The target is nicotinate-nucleotide pyrophosphorylase [carboxylating] from the Terrabacteria group, and the design is a 72-residue helical minibinder.

Target sequence: MRMESMLAEAIDALVVASLSEDLGVASSALRVPGGVPDLLGRDVTSAAIVPHDARFTGHIVAREEGVVCGLPVVRRAWSMLSSAAGLAGAVEIEALVDEGASVTQGARIAEVTGNARVVLAGERSALNALMMLSGIATEAHRWQIEAGKDLIVVDTRKTAPGLRVMSKYAVAIGGASNHRYGLYDMALVKDNHLTFLGSITKTVVALRSAAFDLKLEVEADTVEQAVEAALSGADMVLLDNMDDETLAAAVAAVREVSRKTGLPVLTEASGSITFDRLARLRATGVDRVSSSALTLAAPIDFGLDELAR

Starting binder: MSDEEALYKILAEFAREVMKSGDDDPFIEDFLKYDRRLRQAKRKGDFDPEFVQKFIRDLQNNPEFLRFLRSR

Predicted complex (target, then binder):
């Protein structure tokens, strides 16, 4: 599956899940134009108060500073809701900032215009996605700025269940980098794998014989293991739970292997990485640092403010 | 099948024999040497018919590879 279709499917999955739980309707029905009879009646407050033909005009507004991420999800939330209600095109969204823009408190993110019942019924689903994804993008941005240009900040597979692709999208929007998306797009040899063939070298040979194009990262707990991984043909060595001195020694040793073989081998620091350590990690010369802190970041706040008539 | 794919298929068969050997077996060192040469050539864009011919010739002159061929 290509990245663009994978993103489109992830956006739809997120929107369906959010609208389904907020309106108490079947996920499959939301995907069908007109598929939920009296869908807007499930917003019981608006159904009692808001006339069928009432209009809404207003803005999505940042309640705190950060990096905006999730505008495609916002658009899809209101478009899917409109279609499922039999009111395709009922809400227009005009972005006032680009995806990935840095904003301050009070910034207007988008103008929202349309049928008031549809706008209000979709408000929480749209804003929740924007809040969550912007929180990840903001933390990713903060970490990568602190790490500087020579240390690449990378995410992990420690993502909320069902939110892998969208979480990694937000990391990238924030200016950090993605690790593998799943078990399928890169091999990562951990200590638990090594017990089956008994050595790093034999494990790398087995992987090379099975899939010669597959990128290979090998976890190392010691400098000796890091050198063996690099000599055996790993593309990257994950330096697990090393202190700064050991990490610097491992980086130097792996670079020497790369110089001798003419094949670059990257190093990645992992294990209990904190924001405050980033400057010291940069000094070790390690190429990458991975942390779950990016994808587990707290949301940043947004609201929907109606314009006065 | 491309020349690159064909050569990696041969090395994969070699690797499977390596997997049967002890950790000190010279097959392991020879496999790593040839795998490294292929990876270097691919990275530099030097994977042309002349490279392939020289690589095959070097394999044919390698005692461990000749032993592998005779064992199949």
């Amino acid at each position: 599956m290509r990245m663009e279709s994978m993103l489109a499917e992830a956006i739809d999955a997120l929107v369906v899940a959010s609208l389904s739980e907020d309106l108490g309707v079947a996920s499959s029905a939301l995907r069908v134009p007109g598929g939920v009879p009296d869908l807007l009646g499930r917003d019981v407050t608006s159904a009692a108060i808001v006339p069928h033909d009432a209009r809404f005009t207003g803005h999505i507004v940042a309640r705190e500073e950060g990096v905006v991420c999730g505008l495609p999800v916002v658009r899809r939330a209101w478009s899917m809701l409109s279609s499922a209600a039999g009111l395709a095109g009922a809400v227009e969204i005009e972005a006032l900032v680009d995806e990935g823009a840095s904003v301050t408190q009070g910034a207007r993110i988008a103008e929202v215009t349309g049928n008031a019942r549809v706008v209000l019924a979709g408000e929480r689903s749209a804003l929740n996605a924007l809040m969550m994804l912007s929180g990840i993008a903001t933390e990713a941005h903060r970490w990568q700025i602190e790490a500087g240009k020579d240390l690449i900040v990378v995410d992990t597979r420690k993502t909320a269940p069902g939110l892998r692709v969208m979480s990694k999208y937000a990391v990238a929007i924030g200016g950090a980098s993605n690790h593998r998306y799943g078990l399928y797009d890169m091999a990562l040899v951990k200590d638990n794998h090594l017990t089956f063939l008994g050595s790093i070298t034999k494990t790398v040979v087995a992987l090379r014989s099975a899939a010669f194009d597959l990128k290979l990262e090998v976890e190392a707990d010691t400098v000796e293991q890091a050198v063996e991984a690099a000599l055996s043909g790993a593309d990257m060595v994950l330096l697990d739970n090393m202190d700064d001195e050991t990490l610097a020694a491992a980086v130097a040793a792996v670079r020497e292997v790369s110089r001798k073989t003419g094949l670059p081998v990257l190093t990645e620091a992992s294990g209990s990485i904190t924001f405050d350590r980033l400057a010291r990690l940069r000094a070790t010369g390690v190429d990458r640092v991975s942390s779950s802190a990016l994808t587990l970041a707290a949301p940043i706040d947004f609201g929907l403010d109606e314009l006065a008539r | 099948m491309s020349d690159e794919e064909a050569l990696y298929k041969i090395l994969a068969e070699f690797a499977r024999e390596v997997m049967k050997s002890g950790d000190d077996d010279p097959f392991i060192e020879d496999f790593l040497k040839y795998d490294r040469r292929l990876r270097q050539a691919k990275r530099k864009g030097d994977f042309d018919p002349e490279f392939v011919q020289k690589f095959i010739r070097d394999l044919q002159n390698n005692p461990e590879f000749l032993r592998f061929l005779r064992s199949r």

The target site includes a helical face bearing K202, V205 and R208, a loop with F212 and D213, and a patch formed by L231 to D235 and T261 to P264. Residues numbered 72 or below here are the binder's, and higher ones the target's. All structures and binding effects described are computed rather than measured. Each candidate modifies the baseline, the best design so far.

What does F31A/R36M do in the binder's second helix?

Result: It is predicted to weaken binding greatly and is dropped. In the baseline, F31 rests against target V205, while R36 hydrogen-bonds to the L231 backbone and touches T261. The candidate cannot be placed reliably. Losing the aromatic ring may leave a hollow, but neither substitution is tested alone.

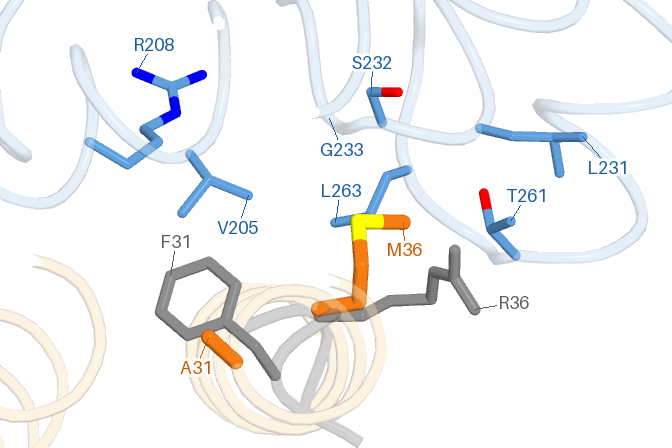
R36M and F31A near target V205, L231 and T261, with old side chains gray, new ones orange and target residues blue. Each close-up shows one of several predicted models, with close polar atoms joined by dashes; the description keeps to bonds found in a majority of the models.

How does E4Q/S21G/Q40T fare?

Result: This candidate is less likely to bind, by the model, so the baseline stays. Q4 removes a negative charge near target D213 but loses contact with F212. G21 preserves the backbone hydrogen bond to K202. T40 only grazes T261 and L263, and is probably too short to make glutamine's hydrogen bond to the T261 backbone.

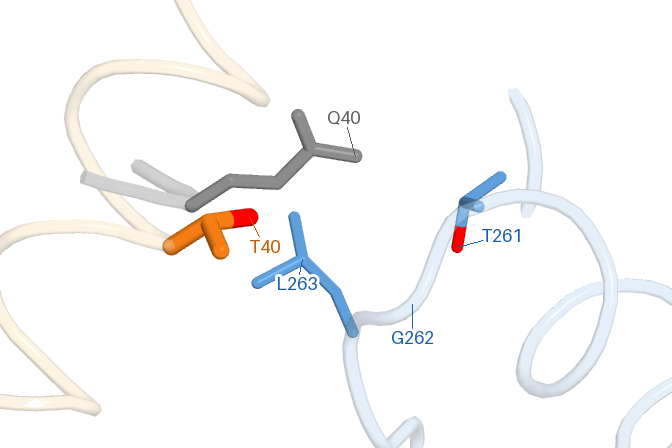
Q40T beside target T261, G262 and L263.

What happens with D35M/Q40R, both in the second helix?

Result: The pair is predicted to strengthen binding and becomes the baseline. D35 hardly reaches target R208, whereas M35 lies against R208 and F212, plausibly because methionine suits an arginine's hydrocarbon stem and an aromatic ring. R40 retains the T261 backbone hydrogen bond and L263 contact. Binder R39 and K42 also gain contact with F212.

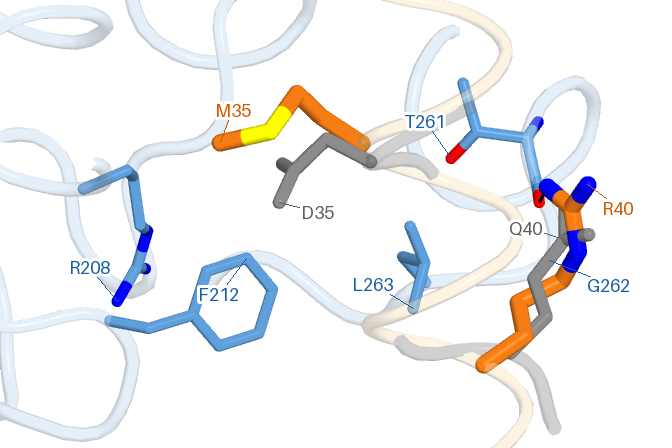
Q40R and D35M with target R208, F212, T261 and L263.

Does R36S/R40D help or hurt?

Result: It is expected to hurt badly and is discarded. The arginines hydrogen-bond to the target backbone at L231 and T261, and both lean on L263. The candidate has no dependable placement. Its short side chains probably cover this patch poorly, and aspartate cannot donate a hydrogen bond to a backbone carbonyl.

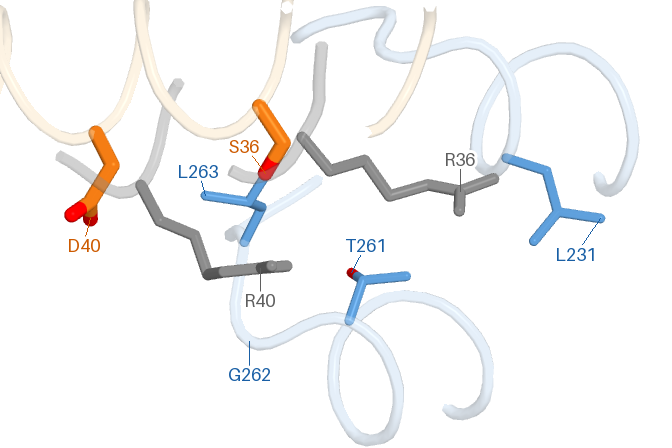
R36S and R40D near target L231, T261 and L263.

What about A15I/L38I, in the first and second helices?

Result: The pair is predicted to weaken binding sharply, and the baseline stands. I38 meets target F212 as leucine does. I15 presses on V205 and S209, which alanine only brushes, but binder V18 loses V205, M19 loses L197, and S21 loses its hydrogen bond to K202. Bulk at position 15 may wedge this end away.

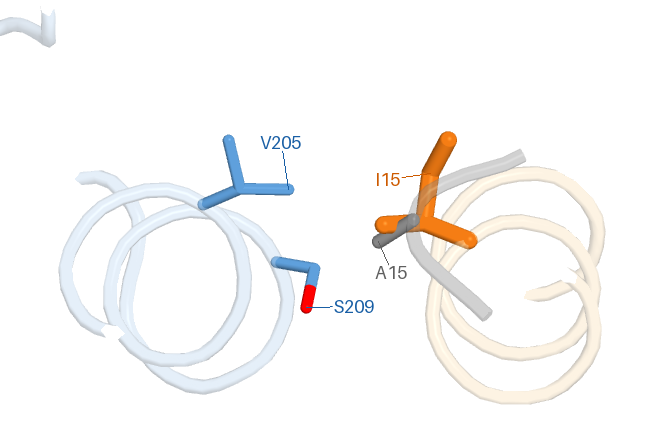
A15I facing target V205 and S209.

What follows from F31L/L38H/R43P, all in the second helix?

Result: The candidate is far less likely to bind, by the model, and is set aside. Baseline F31, L38 and R43 touch target V205, F212 and P264 respectively, but the candidate's placement is uncertain. Proline may disrupt the helix, while the smaller leucine and more polar histidine may fit poorly.

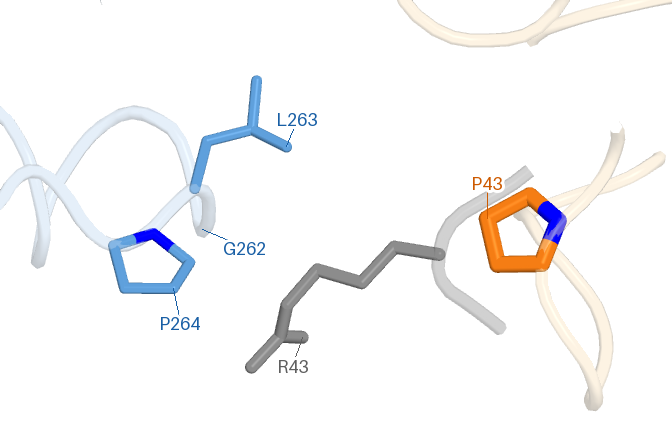
R43P near target G262, L263 and P264, with the candidate laid onto the baseline's pose.

How does M19L/G22P/L38I compare?

Result: The candidate is more likely to bind, by the model, and all three substitutions carry forward. In the first helix, L19 keeps methionine's packing against target K202, V205 and A206 but gives up L197. P22 lightly touches K202, where glycine has no stable contact, and may stiffen its loop. I38 stays on F212. The contacts alone do not explain the gain.

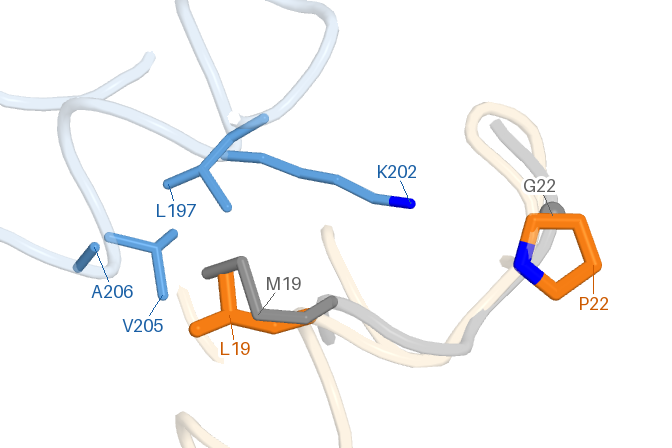
M19L and G22P beside target L197, K202, V205 and A206.

What is the effect of A15G/R36F?

Result: The pair is expected to help and joins the baseline. G15, like alanine, only skims target V205 and S209. F36 gives up arginine's hydrogen bond but spreads across L231, S232, G233, T261 and L263, suggesting that this patch suits a flat, nonpolar ring. Binder Y8 also gains a hydrogen bond to D213. Either substitution could contribute.

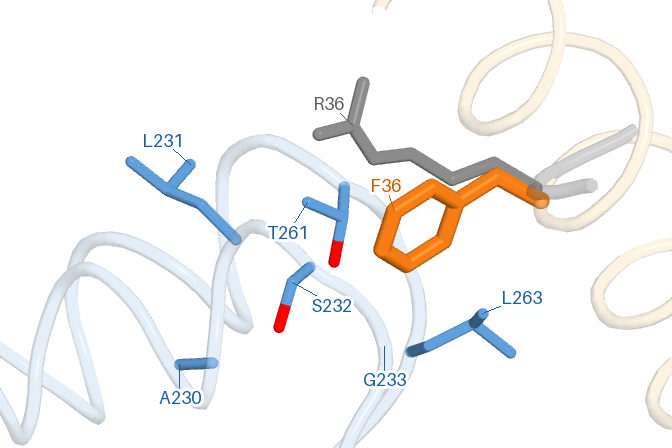
R36F against target L231, S232, G233, T261 and L263.

How does L11S/I28L/D46K turn out?

Result: It is predicted to weaken binding greatly and is dropped. In the first helix, L11 rests on target F212, whereas S11 merely brushes S209. L28 meets T201 more fully than isoleucine does, and loop position 46 has no lasting contact either way. Lost nonpolar cover on F212 is a likely cause.

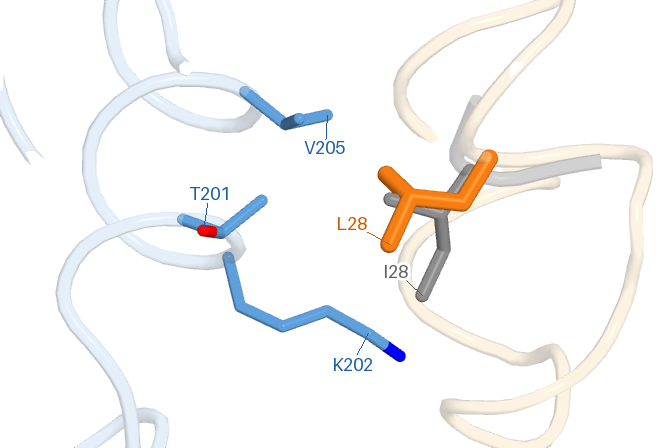
I28L near target T201, K202 and V205.

What does L11S/Y34V do?

Result: The model makes this candidate much less likely to bind, so the baseline holds. S11 again loses target F212, and binder M35 loses R208 and G233. Neither residue at second-helix position 34 steadily touches the target, though valine might destabilize that helix.

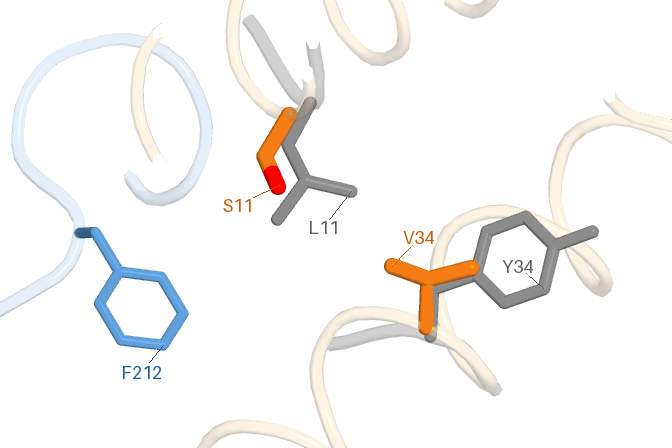
L11S and Y34V with target F212.

What about F55Y/F68L, in the third and fourth helices?

Result: The pair is expected to hurt and is not kept. Neither position makes a stable target contact before or after, so direct contacts do not explain the outcome. The substitutions may disturb the binder's own packing.

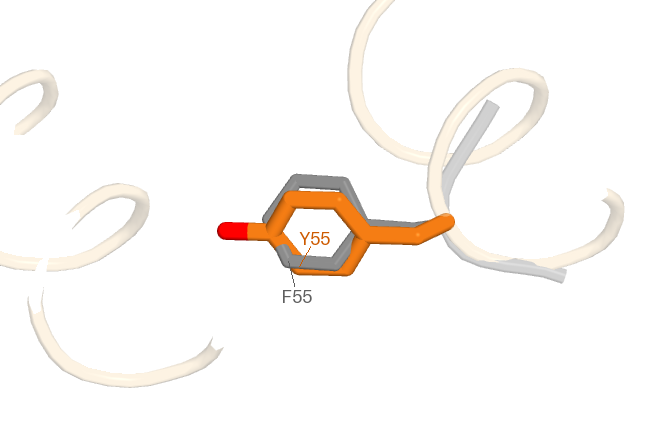
F55Y, with no target residue close enough to draw.

Does I10T/I28L/F68L help or hurt?

Result: These substitutions are predicted to weaken binding and are discarded. In the second helix, I28 grazes target T201 and K202, while L28 settles against T201. Positions 10 and 68 stay off the interface, so any cost there may come through the binder's fold.

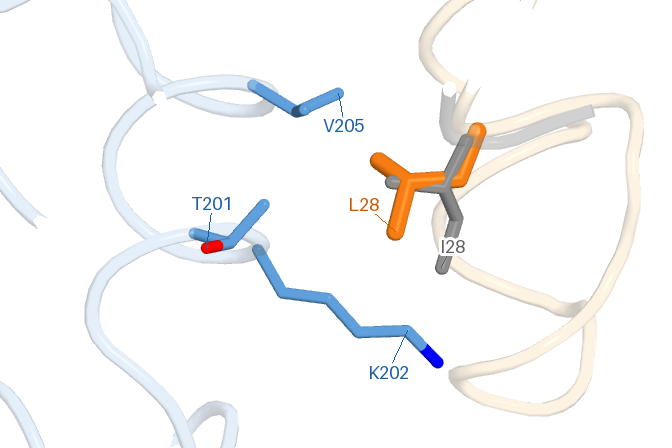
I28L beside target T201, K202 and V205.

What happens with L11S/Q53E?

Result: It is expected to hurt severely, leaving the baseline unchanged. S11 once more gives up target F212, while third-helix position 53 has no steady partner on the target. Three candidates now share L11S and a large predicted loss, which points to leucine's importance without isolating it.

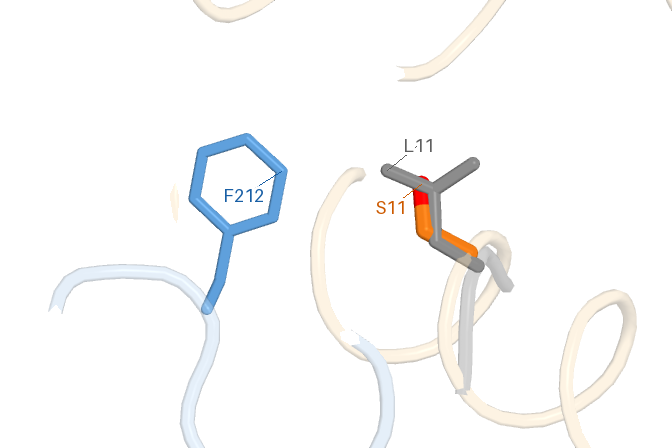
L11S near target F212.

How does Y8K/F36R/R43W fare?

Result: It is less likely to bind, by the model, and is set aside. K8 still touches target F212 but lacks tyrosine's hydrogen bond to D213. R36 regains the L231 backbone hydrogen bond while losing S232 and G233, and W43 keeps P264 but loses L263. These losses probably outweigh the restored bond.

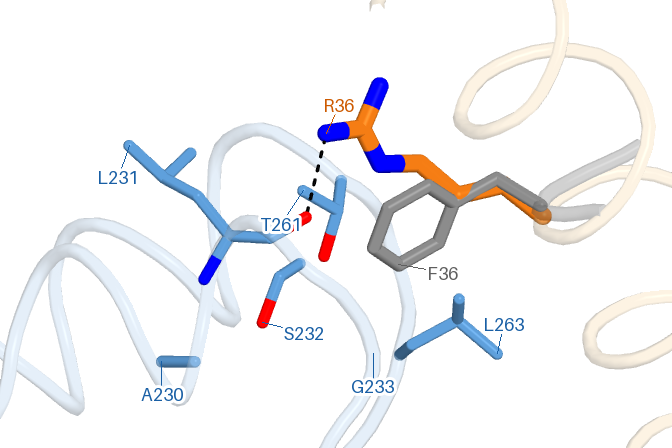
F36R facing target L231, S232, G233, T261 and L263.

What is the effect of L11N/M35T?

Result: The pair is predicted to weaken binding sharply and is dropped. Both positions still touch target F212, but T35 loses methionine's contacts with R208 and G233. Polar side chains are probably poorer partners for the F212 ring, even when they reach it.

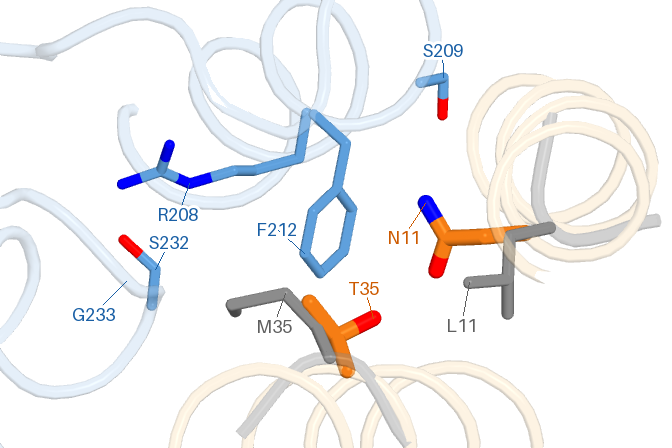
M35T and L11N near target R208, F212 and G233.

How does F31N/R43W compare?

Result: It is far less likely to bind, by the model, and the baseline stands. F31 lies against target V205 and R208, and R43 against L263 and P264, but the candidate cannot be positioned with confidence. Since an earlier candidate with W43 retains an interface, F31N is the likelier cause.

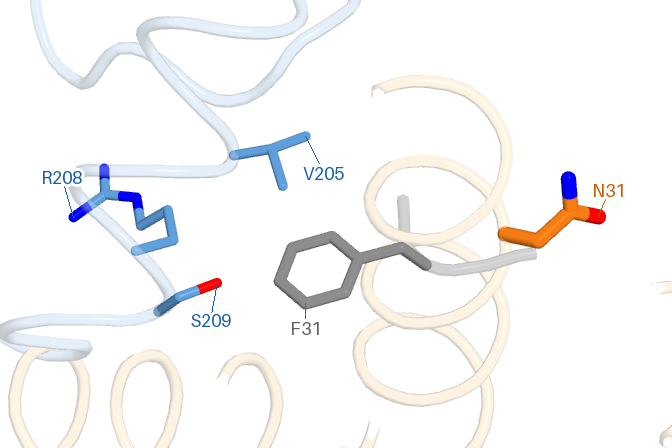
F31N near target V205, R208 and S209, with the candidate laid onto the baseline's pose.

The best design carries A15G/M19L/G22P/D35M/R36F/L38I/Q40R. By the model, it is far more likely to bind than the starting binder, and its interface is confidently predicted.

Final binder: MSDEEALYKILAEFGREVLKSPDDDPFIEDFLKYMFRIRRAKRKGDFDPEFVQKFIRDLQNNPEFLRFLRSR

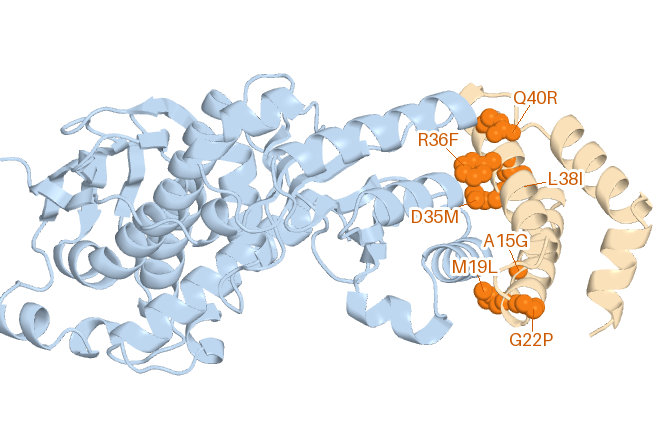
The final complex, with the target pale blue, the binder pale orange and the side chains that differ from the start as orange spheres.

The predictions favor nonpolar packing around target F212, supplied by binder Y8, L11, M35 and I38. They also favor phenylalanine at 31 against V205 and R208, another at 36 across the L231 and L263 patch, and leucine at 19 on the helical face, with a small residue at 15. Polar contacts complete the modelled interface: S21 and D23 with target K202, Y8 and K42 with D213, R39 with G233 and D235, and a long hydrogen-bond donor at 40 with the T261 backbone. Although substitutions are only tested in groups, the predictions argue against small or polar residues at 11 and 35, replacing F31, bulk at 15, short side chains at 36 and 40, and assuming that nonpolar residues away from the interface are free to change.